# Shaping a minibinder against a Metallibacterium peroxidase

The target is a peroxidase from Metallibacterium, or possibly one domain of it. Its binding site is mostly helical, with exposed tyrosines, charged side chains and a hydrophobic patch.

Target sequence: MAWINSIDEAHADGALAAFYADLRARRGQSTPIIEAQGLDVEALQQHLALYSHLMFAPGGVPRDEREIIAVVVSAANGCGYCVREHLGRLQYYIEEDDALQAVRAAPETIADARQRAIALYARKLTLQPHALRAGDIAALRAQGLDDADILRVNLITAYFNFVNRIAQGLGVDADAS

The binder has 66 residues, forming two helices and a loop-like tail.

Starting binder: MSEELIKKIQILFEEVFNLSEELKKLIKKTDDPEERKELKKKRKEARKKMRELYDEFGDILGGPNI

Backbone model:
């Protein structure tokens, strides 16, 4: 359980009840990180919209690379909840288990140069944002990313830092009781 | 998209994923080289369909974070 009180679907009213009904109709059952944010339904709705856009809208960064960012950021922050969930999605793209686990455990060993460059950018921005320099952007350009692609990589990296802090800061990633 | 269509797509994805996992188990248990090769081919086809569905419909296929 999370460390703050939340209102589950059975006890929700007003805007939160409407949110849960729409969520159930379109995406299925709620998840713990969604429920932890229910006391601020407007923020939660805007969060879902941003997530859906960053991860699923068309663009030059394919879905497997977006999930690599999710796993790398979450592993760097020690967010086990988020690592587990996004490894589960990344497995649809990376069949070999050793390659899949390398994304979580040792992104510098990723065989594909483009995937590795994206992963290393995401990890550096997470752990050492003060150390970013223009050469880090040049490394992404060298792998064929244009400015819109680089912005998407940056935004997804920042987004998973946001999500990891919600999960960890509210105890979603921890065993409650 | 209608709620009925969303559910059908979710069921289809789950069925293809489960087929891939069952084929993985069969491949491990199969000793005959020709049967193993045919099972691997079928699993490759299932995984390709799974990725295509996830690429197109990933937003409705049960995202773990919001």
């Amino acid at each position: 359980m999370a460390w703050i009180n939340s209102i589950d679907e059975a006890h929700a009213d007003g805007a939160l009840a409407a949110f849960y009904a729409d969520l159930r109709a379109r995406r299925g059952q709620s998840t713990p990180i969604i429920e932890a944010q229910g006391l601020d339904v407007e923020a939660l709705q805007q969060h879902l919209a941003l997530y859906s856009h960053l991860m699923f809208a068309p663009g030059g960064v394919p879905r497997d690379e977006r999930e690599i960012i999710a796993v790398v950021v979450s592993a760097a922050n020690g967010c086990g909840y988020c690592v587990r969930e996004h490894l589960g999605r990344l497995q649809y793209y990376i069949e070999e288990d050793d390659a899949l686990q390398a994304v979580r455990a040792a992104p510098e060993t990723i065989a594909d140069a483009r995937q590795r460059a994206i992963a290393l950018y995401a990890r550096k921005l997470t752990l050492q944002p003060h150390a970013l320099r223009a050469g880090d952007i040049a490394a992404l350009r060298a792998q064929g990313l244009d400015d819109a692609d680089i912005l998407r990589v940056n935004l997804i990296t920042a987004y998973f830092n946001f999500v990891n802090r919600i999960a960890q800061g509210l105890g979603v990633d921890a065993d409650a009781s | 998209m209608s709620e009925e269509l969303i559910k059908k797509i979710q069921i289809l994805f789950e069925e293809v994923f489960n087929l891939s996992e069952e084929l993985k188990k069969l491949i491990k248990k199969t000793d005959d080289p020709e049967e193993r090769k045919e099972l691997k081919k079928k699993r490759k086809e299932a995984r390709k369909k799974m990725r295509e569905l996830y690429d197109e419909f990933g937003d409705i296929l049960g995202g773990p974070n919001i």

All structures and binding outcomes here are computed predictions, not measurements. Each variant is built on the baseline, the best design so far, and compared with it.

## The tail and the first helix

What follows from I to H at position 66, where the binder's isoleucine packs against target I34, H47, L48 and Y51?

Prediction: The variant ranks about the same and is not kept. Histidine makes no steady target contact, so the contacts do not explain why the rank holds.

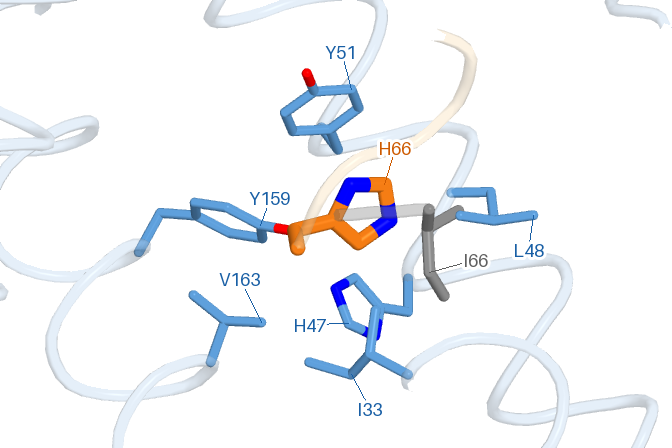
I to H at position 66 near target H47, L48 and Y51, with the old binder laid onto the new pose (old side chain gray, new orange, target blue). In every panel, a dashed line is a polar contact in that particular model; the text goes by what most predictions agree on, which may be fewer bonds.

How does F to L at position 13 fare, given that this first-helix ring rests on target Y92?

Prediction: It ranks lower. Leucine still touches Y92, but the binder's F17 no longer does. An aromatic ring probably covers that tyrosine better.

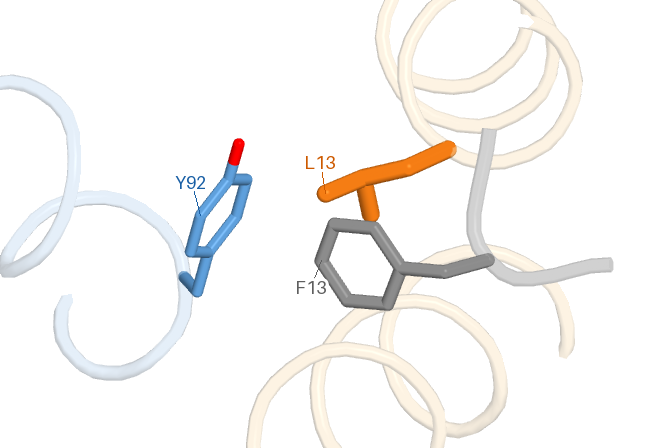
F to L at position 13, beside target Y92.

What about G to P at position 63, a tail glycine that only grazes target R27 and R89?

Prediction: This variant ranks higher and becomes the baseline. Proline packs against target T31, and its backbone hydrogen-bonds to R89. Its ring may hold the tail in a shape that fits.

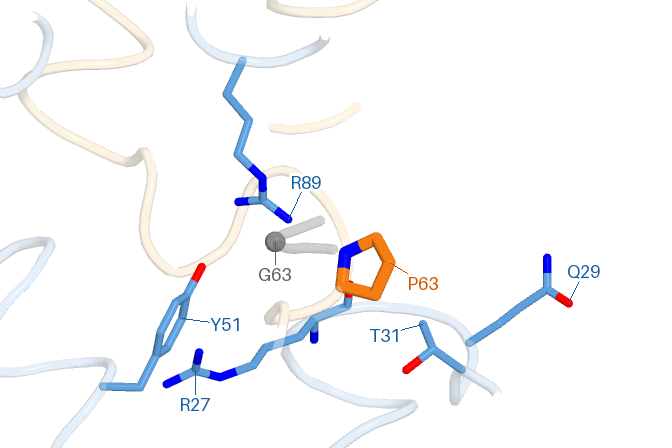
G to P at position 63, near target R27, T31 and R89.

What comes of N to P at position 65, where asparagine touches target E85 and hydrogen-bonds to H86?

Prediction: The rank is essentially unchanged, and the baseline stays. Proline packs against target Y51, E85, H86 and R89, perhaps offsetting the lost hydrogen bond.

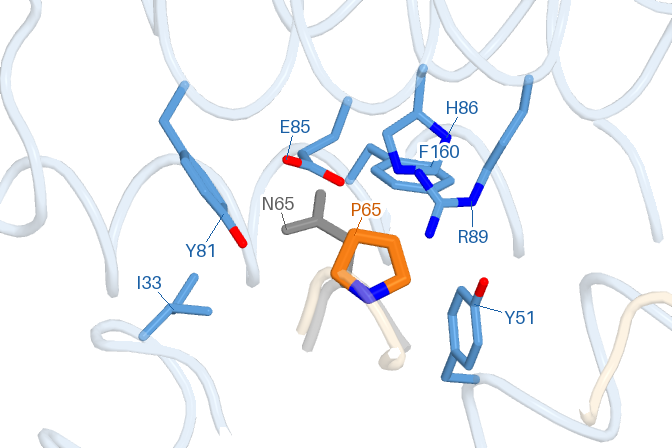
N to P at position 65, near target Y51, E85, H86 and R89.

## The second helix and the tail

In the second helix, binder R47 forms a salt bridge with target E95 and hydrogen-bonds to the backbone of Q91 and Y92. What does R to F at position 47 do?

Prediction: The variant ranks higher and is carried forward. Phenylalanine lies against target Y92, Y93, I94 and E95. Covering this surface seems worth more than arginine's polar bonds, especially as binder R43 still pairs with E95.

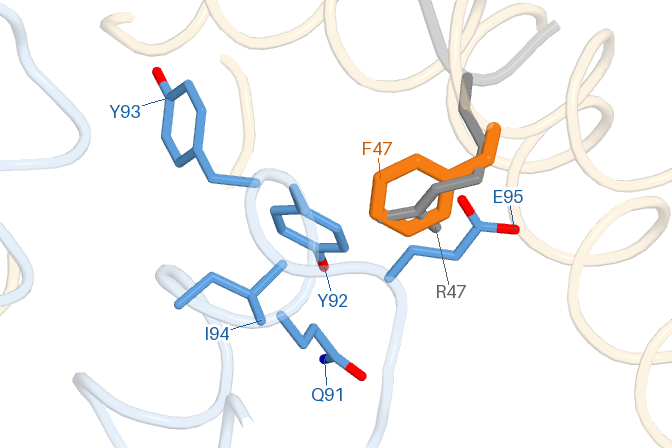
R to F at position 47, beside target Y92, Y93, I94 and E95.

Binder R43 makes that salt bridge, G58 skims target R27, F56 and R63, and N65 contacts target Y51 and H86. What happens with R to Y at position 43, G to F at position 58 and N to W at position 65 together?

Prediction: The variant ranks far lower, and no reliable binding arrangement emerges. Lost charge or crowding could be responsible, but no single edit can be blamed.

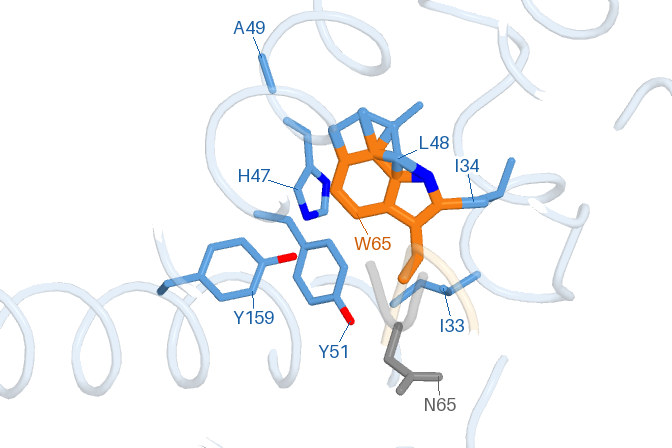
N to W at position 65, with target I34, H47, L48 and Y51.

And I to M at position 66, where isoleucine sits against target I34, H47, L48 and Y51, its backbone bonded to Q37 and H47?

Prediction: It ranks level with the baseline and is set aside. Methionine, also hydrophobic, preserves all these contacts.

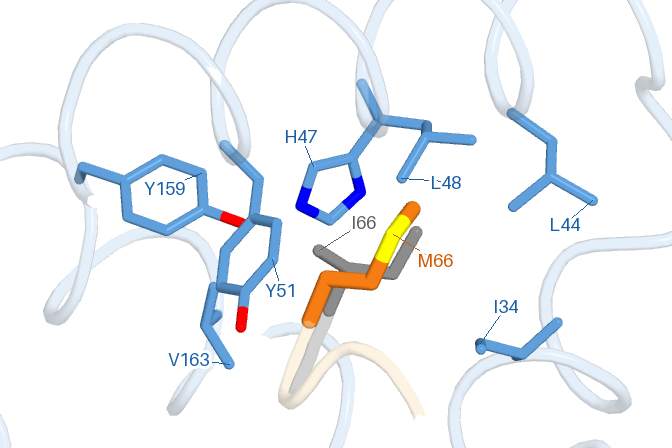
I to M at position 66, near target I34, H47, L48 and Y51.

What about D to Y at position 59, a tail residue that touches target F56 and bonds to R27 through its backbone?

Prediction: The rank barely moves, so aspartate stays. Tyrosine keeps both contacts, and the backbone bond presumably needs no particular side chain.

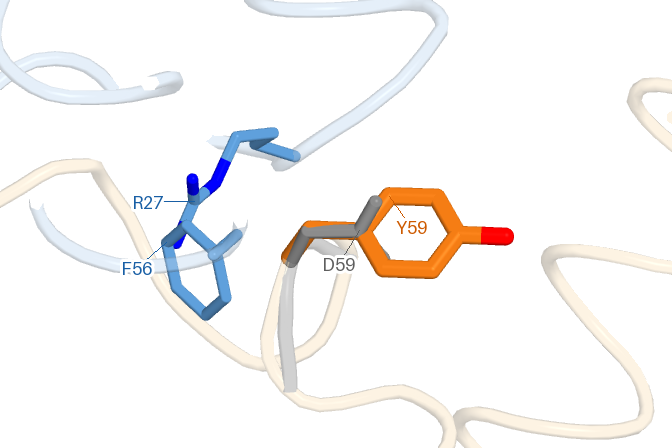
D to Y at position 59, beside target R27 and F56.

## The face of the second helix

Binder R43 pairs with target E95, F47 covers target Y92 through E95, and R51 contacts target Y93 and pairs with D64. How do R to F at position 43, F to H at position 47 and R to D at position 51 fare together?

Prediction: They rank far lower, leaving the binder without a trustworthy placement. Removing two positive charges and adding a negative one near target acids may hurt, though the edits' effects cannot be separated.

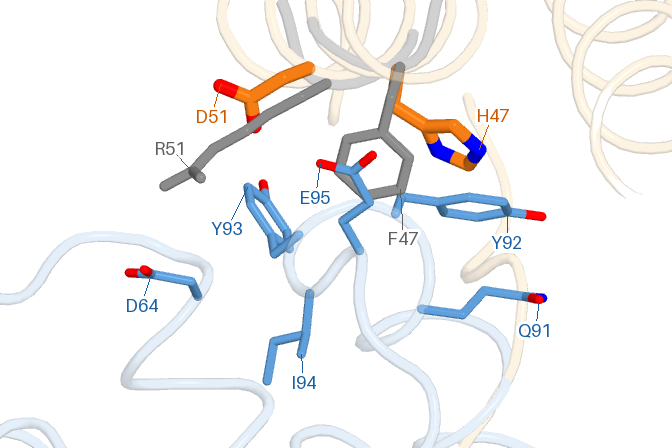
F to H at position 47 and R to D at position 51 near target D64, Y93 and E95, with the variant laid onto the earlier pose.

What does F to G at position 47 do alone, removing the ring that lies along target Y92 through E95?

Prediction: The variant ranks much lower. Glycine hardly reaches E95, and binder R43 loses its salt bridge, although binder R51 gains one. Glycine probably leaves a gap and may also loosen the helix.

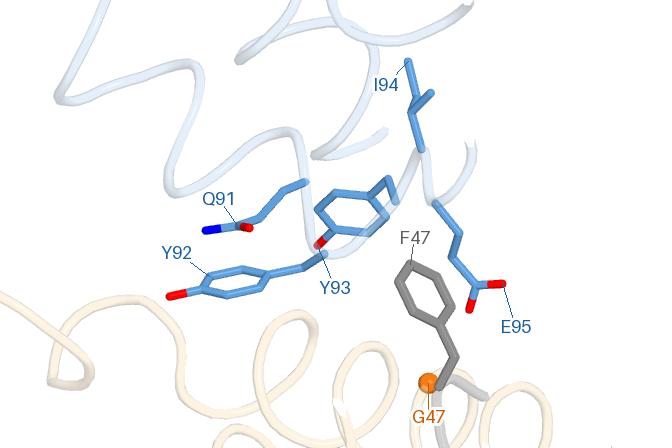
F to G at position 47, beside target Y92, Y93, I94 and E95.

And Y to I at position 54, where tyrosine packs against target R89, Y92 and Y93 and its backbone bonds to target R63?

Prediction: The result ranks far below the baseline. Isoleucine retains only Y92 and Y93, and salt bridges to target E95 and D97 disappear. The longer aromatic side chain likely helps seat the whole binder.

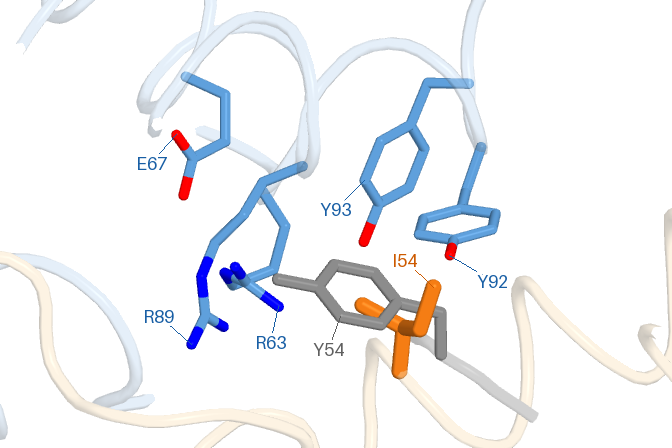
Y to I at position 54, near target R63, R89, Y92 and Y93.

## The tail and positions along the helices

Binder E3 touches target A25, N65 contacts target Y51 and H86, and I66 occupies the patch around target L48. What follows from E to D at position 3, N to A at position 65 and I to M at position 66?

Prediction: Together they rank higher, and all three enter the baseline. Binder D3 has no steady contact, while M66 packs as isoleucine did. Binder A65 adds a backbone bond to target H86 and packing against R89. Methionine alone was neutral, but this variant cannot divide the credit.

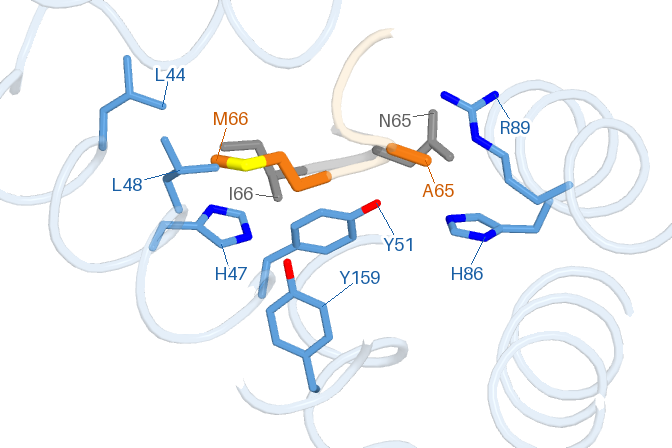
I to M at position 66 and N to A at position 65, near target L48, Y51, H86 and R89.

What about P to M at position 63, where proline touches target T31 and bonds to R89?

Prediction: The variant ranks lower. Methionine merely brushes the target, and binder G62 loses its backbone bond to target R27. As with glycine here, the tail may be too flexible.

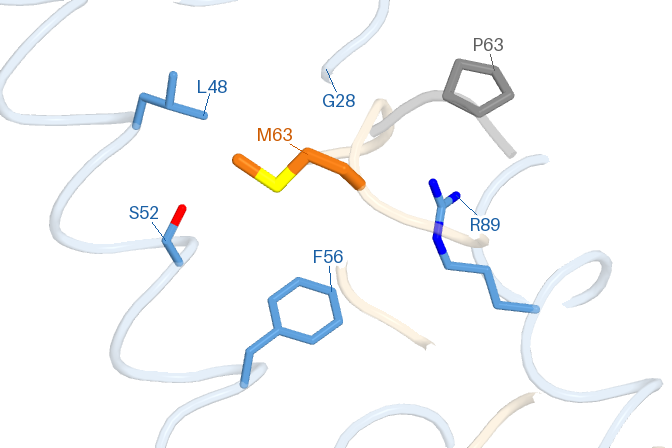
P to M at position 63 near target G28 and R89, with the old binder laid onto the new pose.

How does D to S at position 55 fare, when this second-helix aspartate forms a salt bridge with target R63 and a hydrogen bond with Y93?

Prediction: It ranks about even and is not adopted. Serine scarcely touches either partner, suggesting these bonds add little overall, perhaps because water competes for them.

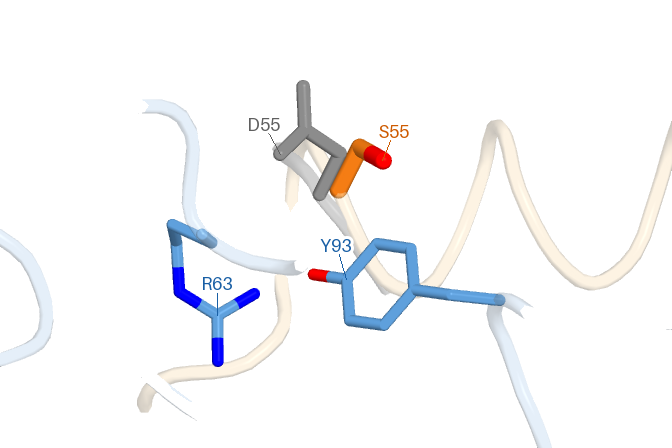
D to S at position 55, beside target R63 and Y93.

What happens with A to N at position 65, where alanine packs against target H86 and R89 and its backbone bonds to Y51 and H86?

Prediction: Restoring asparagine ranks lower, so alanine appears to contribute to the earlier gain. Asparagine keeps both backbone bonds and adds a bond to target E85, but stops packing against R89. Burying its polar amide may cost more than the extra bond repays.

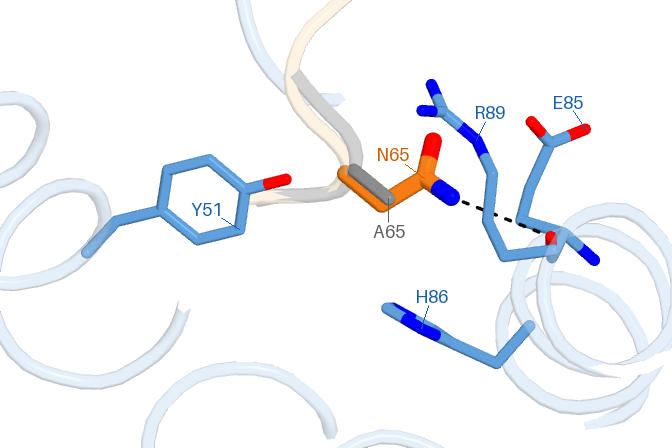
A to N at position 65, near target Y51, E85, H86 and R89.

## The whole interface

The best design carries D3, F47, P63, A65 and M66. It ranks far higher than the start, with a confidently predicted interface.

Final binder: MSDELIKKIQILFEEVFNLSEELKKLIKKTDDPEERKELKKKRKEAFKKMRELYDEFGDILGPPAM

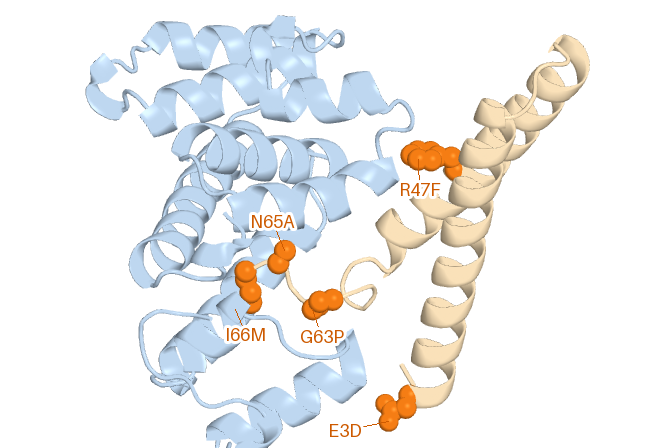
The final complex, with the target pale blue, the binder pale orange and side chains that differ from the start as orange spheres.

The predictions favor aromatic side chains at binder positions 13, 47 and 54, gathered around target Y92 and Y93. In the tail, they favor rigid proline at 63 and alanine over asparagine at 65, with backbone bonds to target Y51, H86 and R89. Binder positions 55, 59 and 66 tolerate the substitutions tried.

Keeping binder R43 and R51 near the target's acidic residues looks prudent, though neither is tested alone. The predictions argue against shrinking the aromatic residues, making position 63 flexible, or assuming that an extra hydrogen bond makes a better design.